Side-chain changes in a minibinder designed against PilZ

The target is the pilus assembly protein PilZ from Pseudomonadota.

Target sequence: MKTPSSHSILSVHMPTDDVLHAAYMPFIKRGAIFVPSEASHGLGDEVLVMLQLPDDAAPFPVAGTVVWITPPGAGDGRAAGVGVQFDARDDNARRRIEACLARFAGSERPTQTL

Starting binder sequence: SEEEAVERLLEIYRKLYEKLKGEYKRYPETEQEEENYRVLLENLSDDAEKILRFAEDVLRKMENGEGLILDLLIATRFIRRILREKYGVKV

The two are predicted to dock like this:
């Protein structure tokens, strides 16, 4: 039985590049972002994420698919939530996140001597 | 260069594998963890630098006592897959 669509809307604010870096999942095709949530989701669920980046005054919508679930109480110190893989037709979120993180990586890049 | 990338991947793989040998226990412990792992592998990026960075973060966390054995398993499998499928390295 299908429910009416558009009920899987998640909101997340990344107040700093550090928080964004911790939430971003670059190892997933097209990129993904971890969104803390107590809501129940299944792998493969389609969701809309209202994502607010550092320095942005307002969030923007990002369509994606749930590819990771951290349930309540499952990981020591990990917040419950979901990893949302960005939709193939929308590369905007990935590009914007990576631009933010390029500033972060440049400021924290280790020396080449290591 | 491709040779430098392979060397970096192999170095990280060895470090991950050594920690895994000494620390692995039961994983996955739940059906959710098993499904997460399967879905993650199906959606793995083939960009070696992105995978390398993830693995380096995992190693750093493990050295600081903050890491999870699940993350270690995932990172080890990611690096192995990239070495095998992108670079043809036998690991």
């Amino acid at each position: 039985m299908k429910t009416p669509s558009s009920h899987s809307i998640l909101s997340v604010h990344m107040p700093t590049d550090d928080v964004l870096h911790a939430a971003y999942m670059p190892f997933i095709k097209r990129g993904a972002i971890f969104v803390p949530s107590e809501a129940s989701h299944g792998l493969g669920d389609e969701v809309l994420v209202m994502l607010q980046l550092p320095d942005d005054a307002a969030p923007f919508p990002v369509a994606g698919t749930v590819v990771w679930i951290t349930p309540p109480g499952a990981g020591d110190g990990r917040a419950a939530g979901v990893g949302v893989q960005f939709d193939a037709r929308d590369d905007n979120a990935r590009r914007r996140i990576e631009a933010c993180l390029a500033r972060f990586a440049g400021s924290e890049r280790p020396t080449q001597t290591l | 260069s491709e040779e430098e990338a392979v060397e970096r991947l192999l170095e990280i793989y060895r470090k991950l594998y050594e920690k895994l040998k000494g620390e692995y226990k039961r994983y996955p412990e739940t059906e959710q963890e098993e499904e997460n792992y399967r879905v993650l592998l199906e959606n793995l990026s083939d960009d070696a630098e992105k995978i390398l960075r993830f693995a380096e973060d995992v190693l750093r966390k493990m050295e600081n006592g903050e890491g999870l054995i699940l993350d270690l398993l995932i990172a080890t499998r990611f690096i192995r897959r990239i070495l095998r499928e992108k670079y043809g390295v036998k690991v």

Binding was never measured, and all structures and effects described here come from computational prediction.

Bearing the L40V/D57N/F78L changes, the binder is predicted to bind less strongly than the starting design, which remains the running best. In helix 2, Val40 keeps leucine's contacts with the target's Phe27 and Ile28 and adds Trp68 and Leu114. However, Leu78 in helix 4 loses phenylalanine's contact with that Phe27, and the binder shifts. Position 57 makes no stable contact either way, and no single change can be blamed.

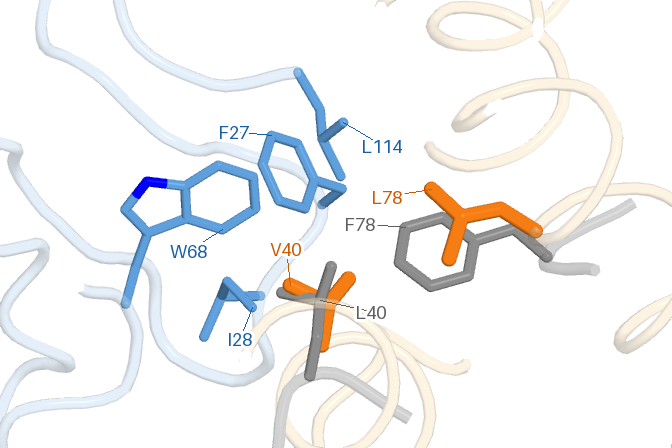
L40V and F78L beside the target's Phe27, Ile28, Trp68 and Leu114, with old side chains in gray, new ones in orange and target residues in blue. Each close-up shows one of several predicted models, with close polar atoms joined by dashes; some don't hold up in repeat predictions, and the text doesn't count them.

For L68Y, the prediction is no real difference. The binder's loop residue Leu68 only grazes the target's Arg78, whereas the larger tyrosine rests against both Asp76 and Arg78. The added contact brings no evident benefit, and leucine stays.

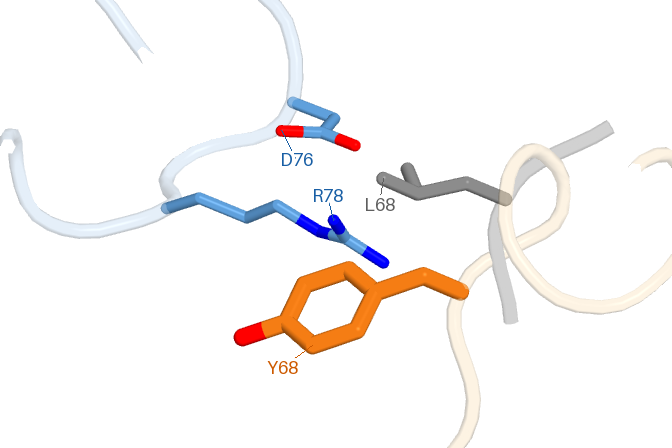
L68Y with the target's Asp76 and Arg78.

In predicted binding, the F78R variant is severely impaired. Arginine gives up the contact with the target's Phe27 and finds no replacement. The binder moves, and its Lys50 loses the target's Pro26 and a salt bridge to Glu98. A charged group probably suits this nonpolar spot poorly.

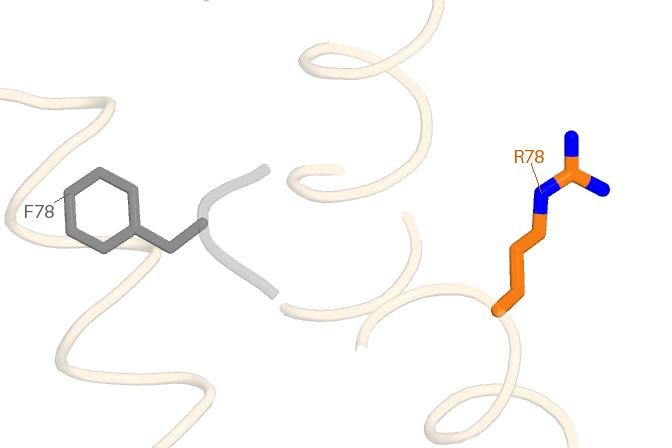
F78R, with the old binder laid onto the new pose and no target residue close enough to draw.

E35L likely leaves complex formation unaffected and is not kept. Glutamate and leucine at this helix 2 position both just brush the target's Leu43, so the more hydrophobic side chain gains no packing. Elsewhere, the binder's Asp57 picks up a hydrogen bond to the target's His21.

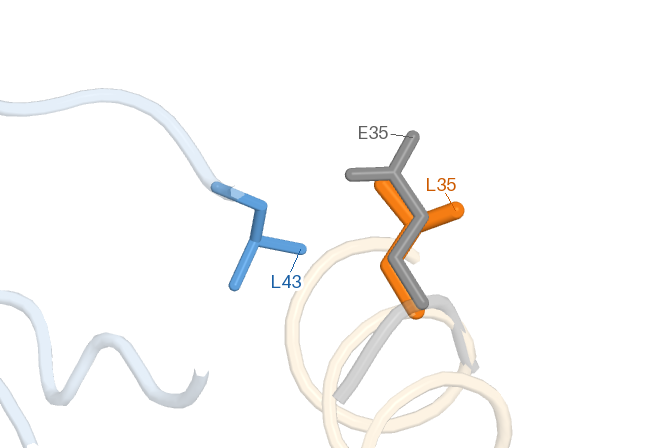
E35L with the target's Leu43.

With E35D/E42D/S45A, the binder is expected to bind far less strongly, and no reliable binding arrangement emerges. Beforehand, its Glu35 and Glu42 have little or no target contact, while loop residue Ser45 lies against the target's Phe27 and shares a backbone hydrogen bond with it. Alanine could still form that bond, so the cause may be a distorted loop or the two aspartates, which favor helices less than glutamate does.

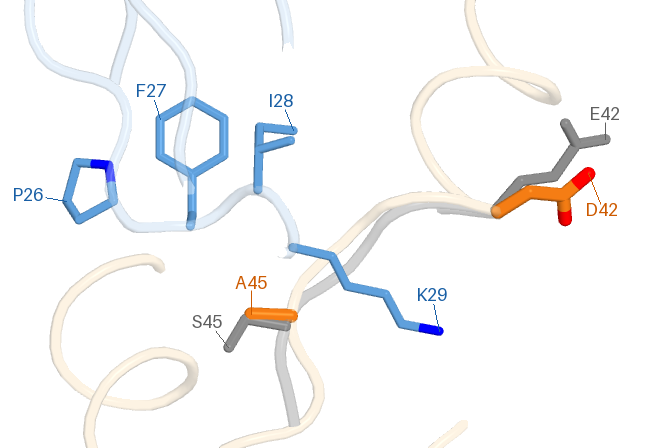
S45A and E42D with the target's Pro26, Phe27, Ile28 and Lys29.

The computed verdict on L68I is worse. Isoleucine loses even leucine's faint contact with the target's Arg78, the binder shifts, and its Lys50 again separates from the target's Pro26 and Glu98. Branching next to the backbone may sit awkwardly in this binder loop.

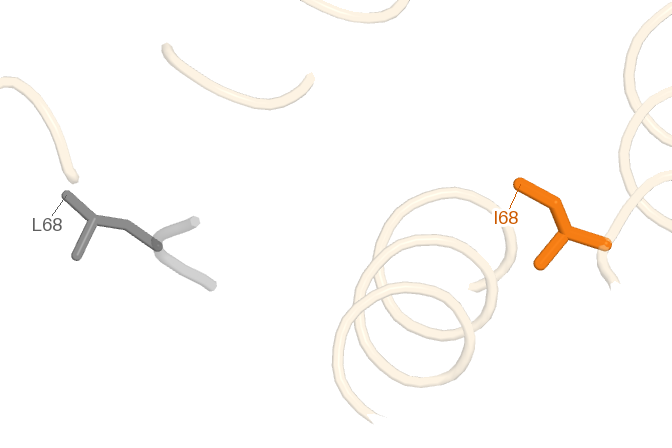
L68I, with the old binder laid onto the new pose and no target residue close enough to draw.

Predicted binding of the F54R/N64R/L68K variant is greatly improved, making it the running best. In helix 3, Phe54 touches only the target's Phe27, whereas Arg54 lies along Pro26 and Phe27 and hydrogen-bonds to the backbone of His21, Tyr24 and Leu114. Arginine suits such a site because its long stem can pack while its tip donates hydrogen bonds to several carbonyls. Arg64, replacing an asparagine with no stable contact, forms a salt bridge with the target's Glu108. Lys68 forms another with the target's Asp76 and packs against Arg78 despite their shared charge. This variant alone cannot divide the credit.

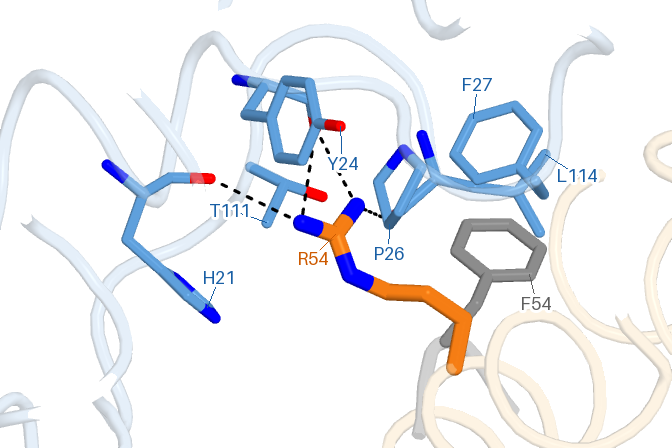
F54R with the target's His21, Tyr24, Pro26, Phe27, Thr111 and Leu114.

A75S likely disfavors complex formation strongly and is dropped. Neither side chain at this helix 4 position holds a target contact, and the only loss is the packing of the binder's Lys68 against the target's Arg78. The contacts hardly explain so large an effect.

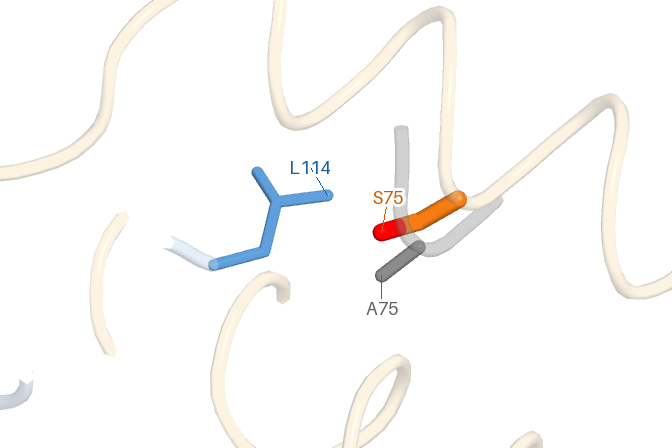
A75S with the target's Leu114.

Carrying N36I, the binder has essentially unchanged predicted strength. Asn36 in helix 2 rests on the target's Trp68 and hydrogen-bonds to the backbone of Ile69. Isoleucine trades that bond for packing against the target's Leu43 and Ile69, while the binder's Gln32 and Leu40 each lose a contact. Gains and losses seem to cancel, and asparagine stays.

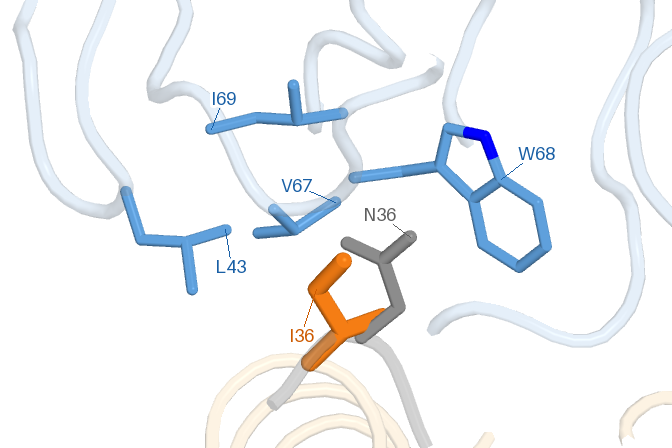
N36I with the target's Leu43, Val67, Trp68 and Ile69.

For V39K, the model finds little difference. Lysine preserves this helix 2 position's contact with the target's Val67 and also reaches Leu43, presumably because its hydrocarbon stem can stand in for valine. The change is not carried forward.

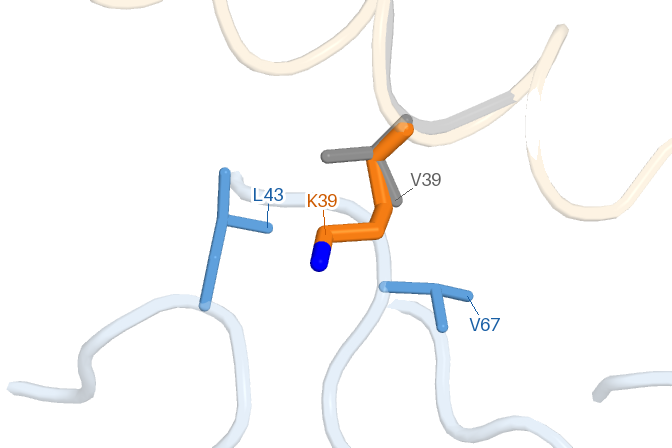
V39K with the target's Leu43 and Val67.

The K68Q variant is badly impaired in modelled binding. Neutral, shorter glutamine loses both the salt bridge with the target's Asp76 and the packing against Arg78, and the binder shifts. Like isoleucine earlier, it fails to reach this target loop, which suggests that contact here helps hold the binder in position.

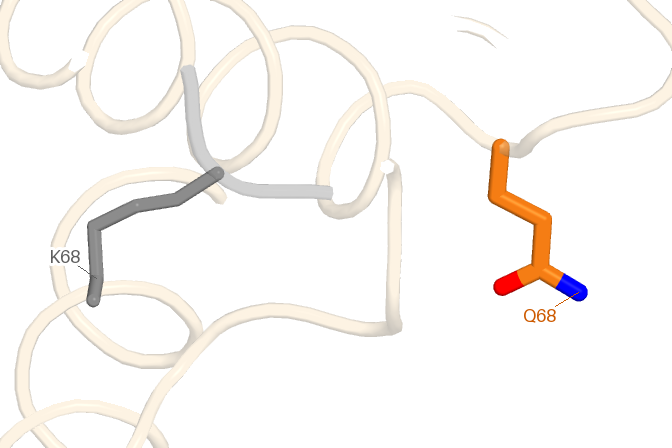
K68Q, with the old binder laid onto the new pose and no target residue close enough to draw.

F78L likely favors complex formation, and this variant becomes the running best. The binder's Phe78 lies against the target's Phe27 and Leu114, while leucine merely skims Leu114. Elsewhere, the binder's Val39 gains the target's Leu43 and its Leu40 loses Trp68. These contacts do not explain the gain, although a smaller nonpolar residue may fit better now that Arg54 is present. The same change was part of an unfavorable combination earlier, so its companions or the background evidently matter.

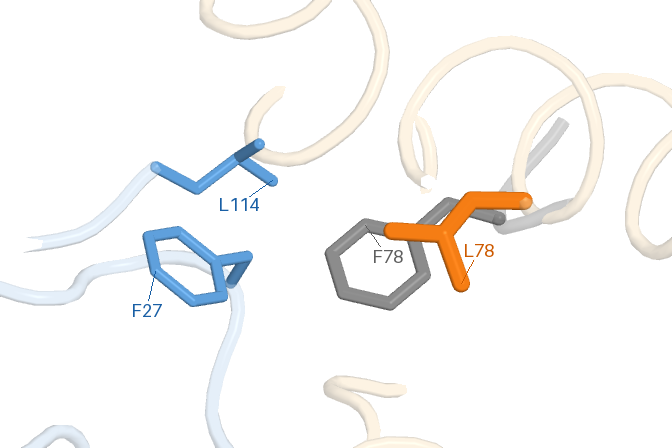
F78L with the target's Phe27 and Leu114.

Given A75S on this new background, the binder is again predicted to bind far less strongly. Serine lightly touches the target's Leu114, where alanine has no stable contact, and nothing is lost. The repeated penalty may reflect serine's weaker helix preference or a poorly accommodated hydroxyl.

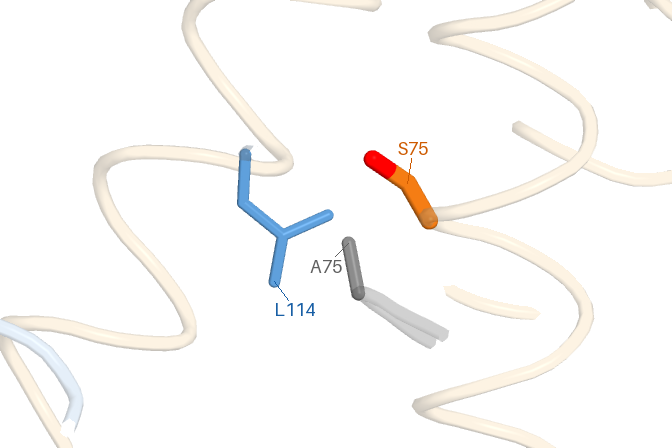
A75S in the Leu78 binder, with the target's Leu114.

The prediction for Y24P/E35R/D57E is better, and all three changes enter the running best. Binder loop position 24 has no stable target contact before or after. Arg35 packs against the target's Leu43, which glutamate only brushed, and Glu57, one carbon longer than aspartate, hydrogen-bonds to the target's His21. The binder's Lys61 also engages the target's Glu108 and the Arg109 backbone, although Arg54 leaves Phe27. Longer reach plausibly helps, but no change is isolated.

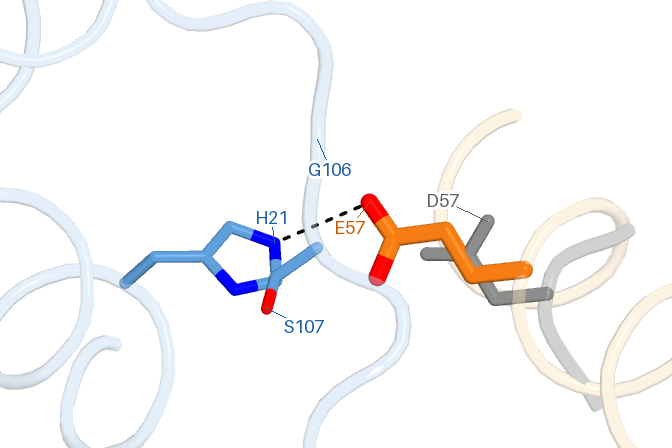
D57E with the target's His21, Gly106 and Ser107.

As modelled, binding of the L40I/R64H/L78I variant is impaired. Ile40 retains the target's Phe27 and Ile28 and adds Trp68, but Ile78 loses the faint contact with Leu114. His64, shorter and mostly neutral, gives up the salt bridge to the target's Glu108. The binder's Asn43 also loses its hydrogen bond to the target's Gln85. The lost polar contacts are plausible causes, though the changes cannot be separated.

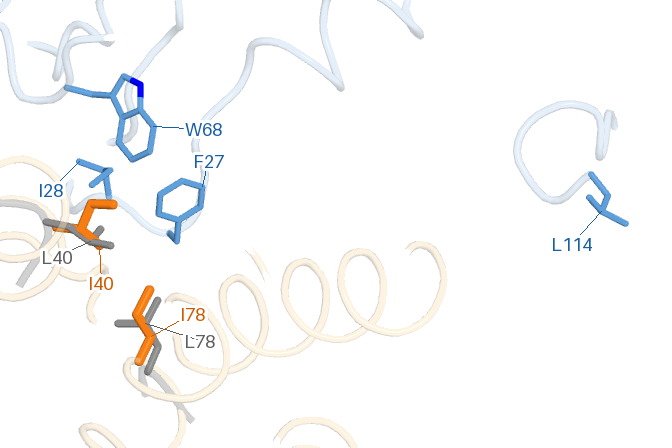
L40I and L78I with the target's Phe27, Ile28, Trp68 and Leu114.

R35K/L40Y/R54Q likely disfavors complex formation by a wide margin. Lys35 only grazes the target's Leu43, while bulky Tyr40 adds contacts with Met25 and Trp68. Gln54 packs against the target's Pro26 and Phe27 but makes none of arginine's backbone hydrogen bonds, and the binder's Arg64 loses its salt bridge. Extra packing apparently cannot repay these losses.

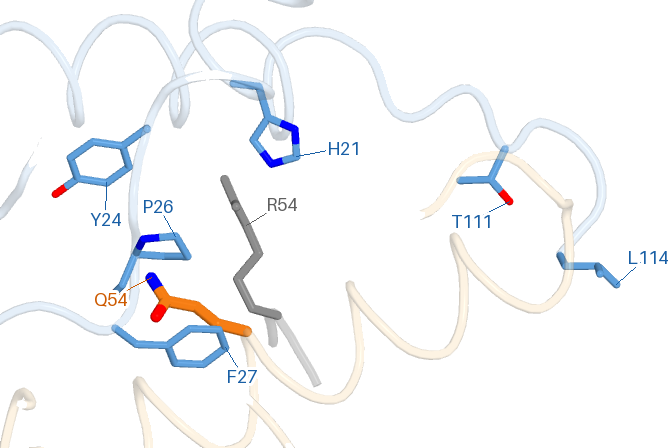
R54Q with the target's His21, Tyr24, Pro26, Phe27, Thr111 and Leu114.

Bearing I51V, the binder is expected to bind about as strongly as the running best. Valine in helix 3 still packs against the target's Phe27, which the binder's Arg54 now touches again. The extra carbon of isoleucine seems dispensable, but the change is not adopted.

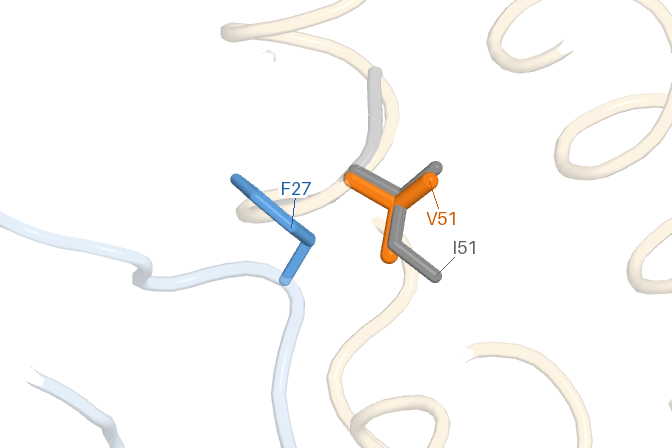
I51V with the target's Phe27.

For R54E, the computed result is far worse. Glutamate touches the target's Phe27 but cannot donate hydrogen bonds to the backbone of His21, Tyr24 and Leu114, and its negative charge is ill suited to carbonyl oxygens. The binder's Glu57 also loses the target's His21. This single change shows how heavily the modelled complex depends on Arg54.

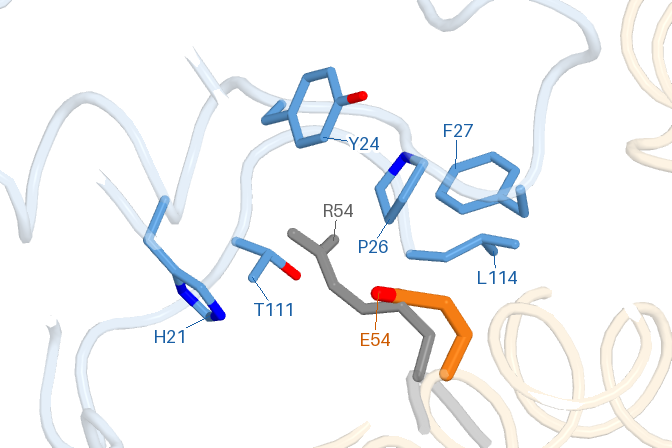
R54E with the target's His21, Tyr24, Pro26, Phe27, Thr111 and Leu114.

In predicted binding, the L40S/R54M/E57I variant is greatly impaired. Small, polar Ser40 leaves the target's Phe27 and Ile28 for Val67. Met54 packs against the target's Phe27 and Leu114 without hydrogen bonding, and Ile57 exchanges the bond to His21 for contact with Glu108. The binder's Gln32, Arg35 and Asn36 lose contacts too. Blame cannot be assigned, but the result fits a need for hydrogen-bond donors at position 54.

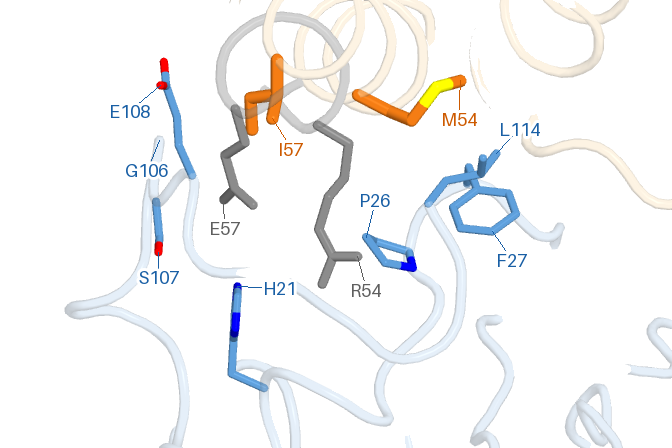
R54M and E57I with the target's His21, Pro26, Phe27, Glu108 and Leu114.

The best design overall carries Y24P/E35R/F54R/D57E/N64R/L68K/F78L. It is predicted to bind far better than the starting design, with a confidently modelled interface.

Final binder sequence: SEEEAVERLLEIYRKLYEKLKGEPKRYPETEQEERNYRVLLENLSDDAEKILRRAEEVLRKMERGEGKILDLLIATRLIRRILREKYGVKV

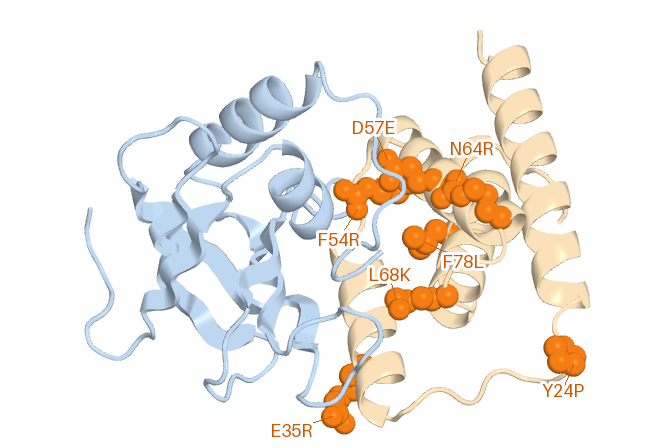
The final complex, with the target in pale blue, the binder in pale orange and side chains that differ from the start as orange spheres.

The predictions favor a binder that combines nonpolar packing with long, charged side chains. Binder Leu40 and Ile51 cover the target's Phe27, with valine tolerated at 51, while Asn43 and Ser45 pair with the target backbone at Lys29 and Phe27. Binder positions 35, 36 and 39, facing the target's Leu43, Val67, Trp68 and Ile69, accept some variation. The clearest preferences are for arginine at binder position 54, donating hydrogen bonds to the target backbone, and lysine at 68, reaching the target's Asp76 and Arg78. Binder Glu57 facing the target's His21, Arg64 facing Glu108 and Lys50 facing Glu98 complete the polar contacts, though none is tested alone.

Within binder helix 4, the predictions favor alanine at 75 and, in the improved background, leucine at 78. They argue against serine at 75, arginine at 78, isoleucine or glutamine at 68, and any change that sacrifices the hydrogen bonds of Arg54, even in exchange for more packing.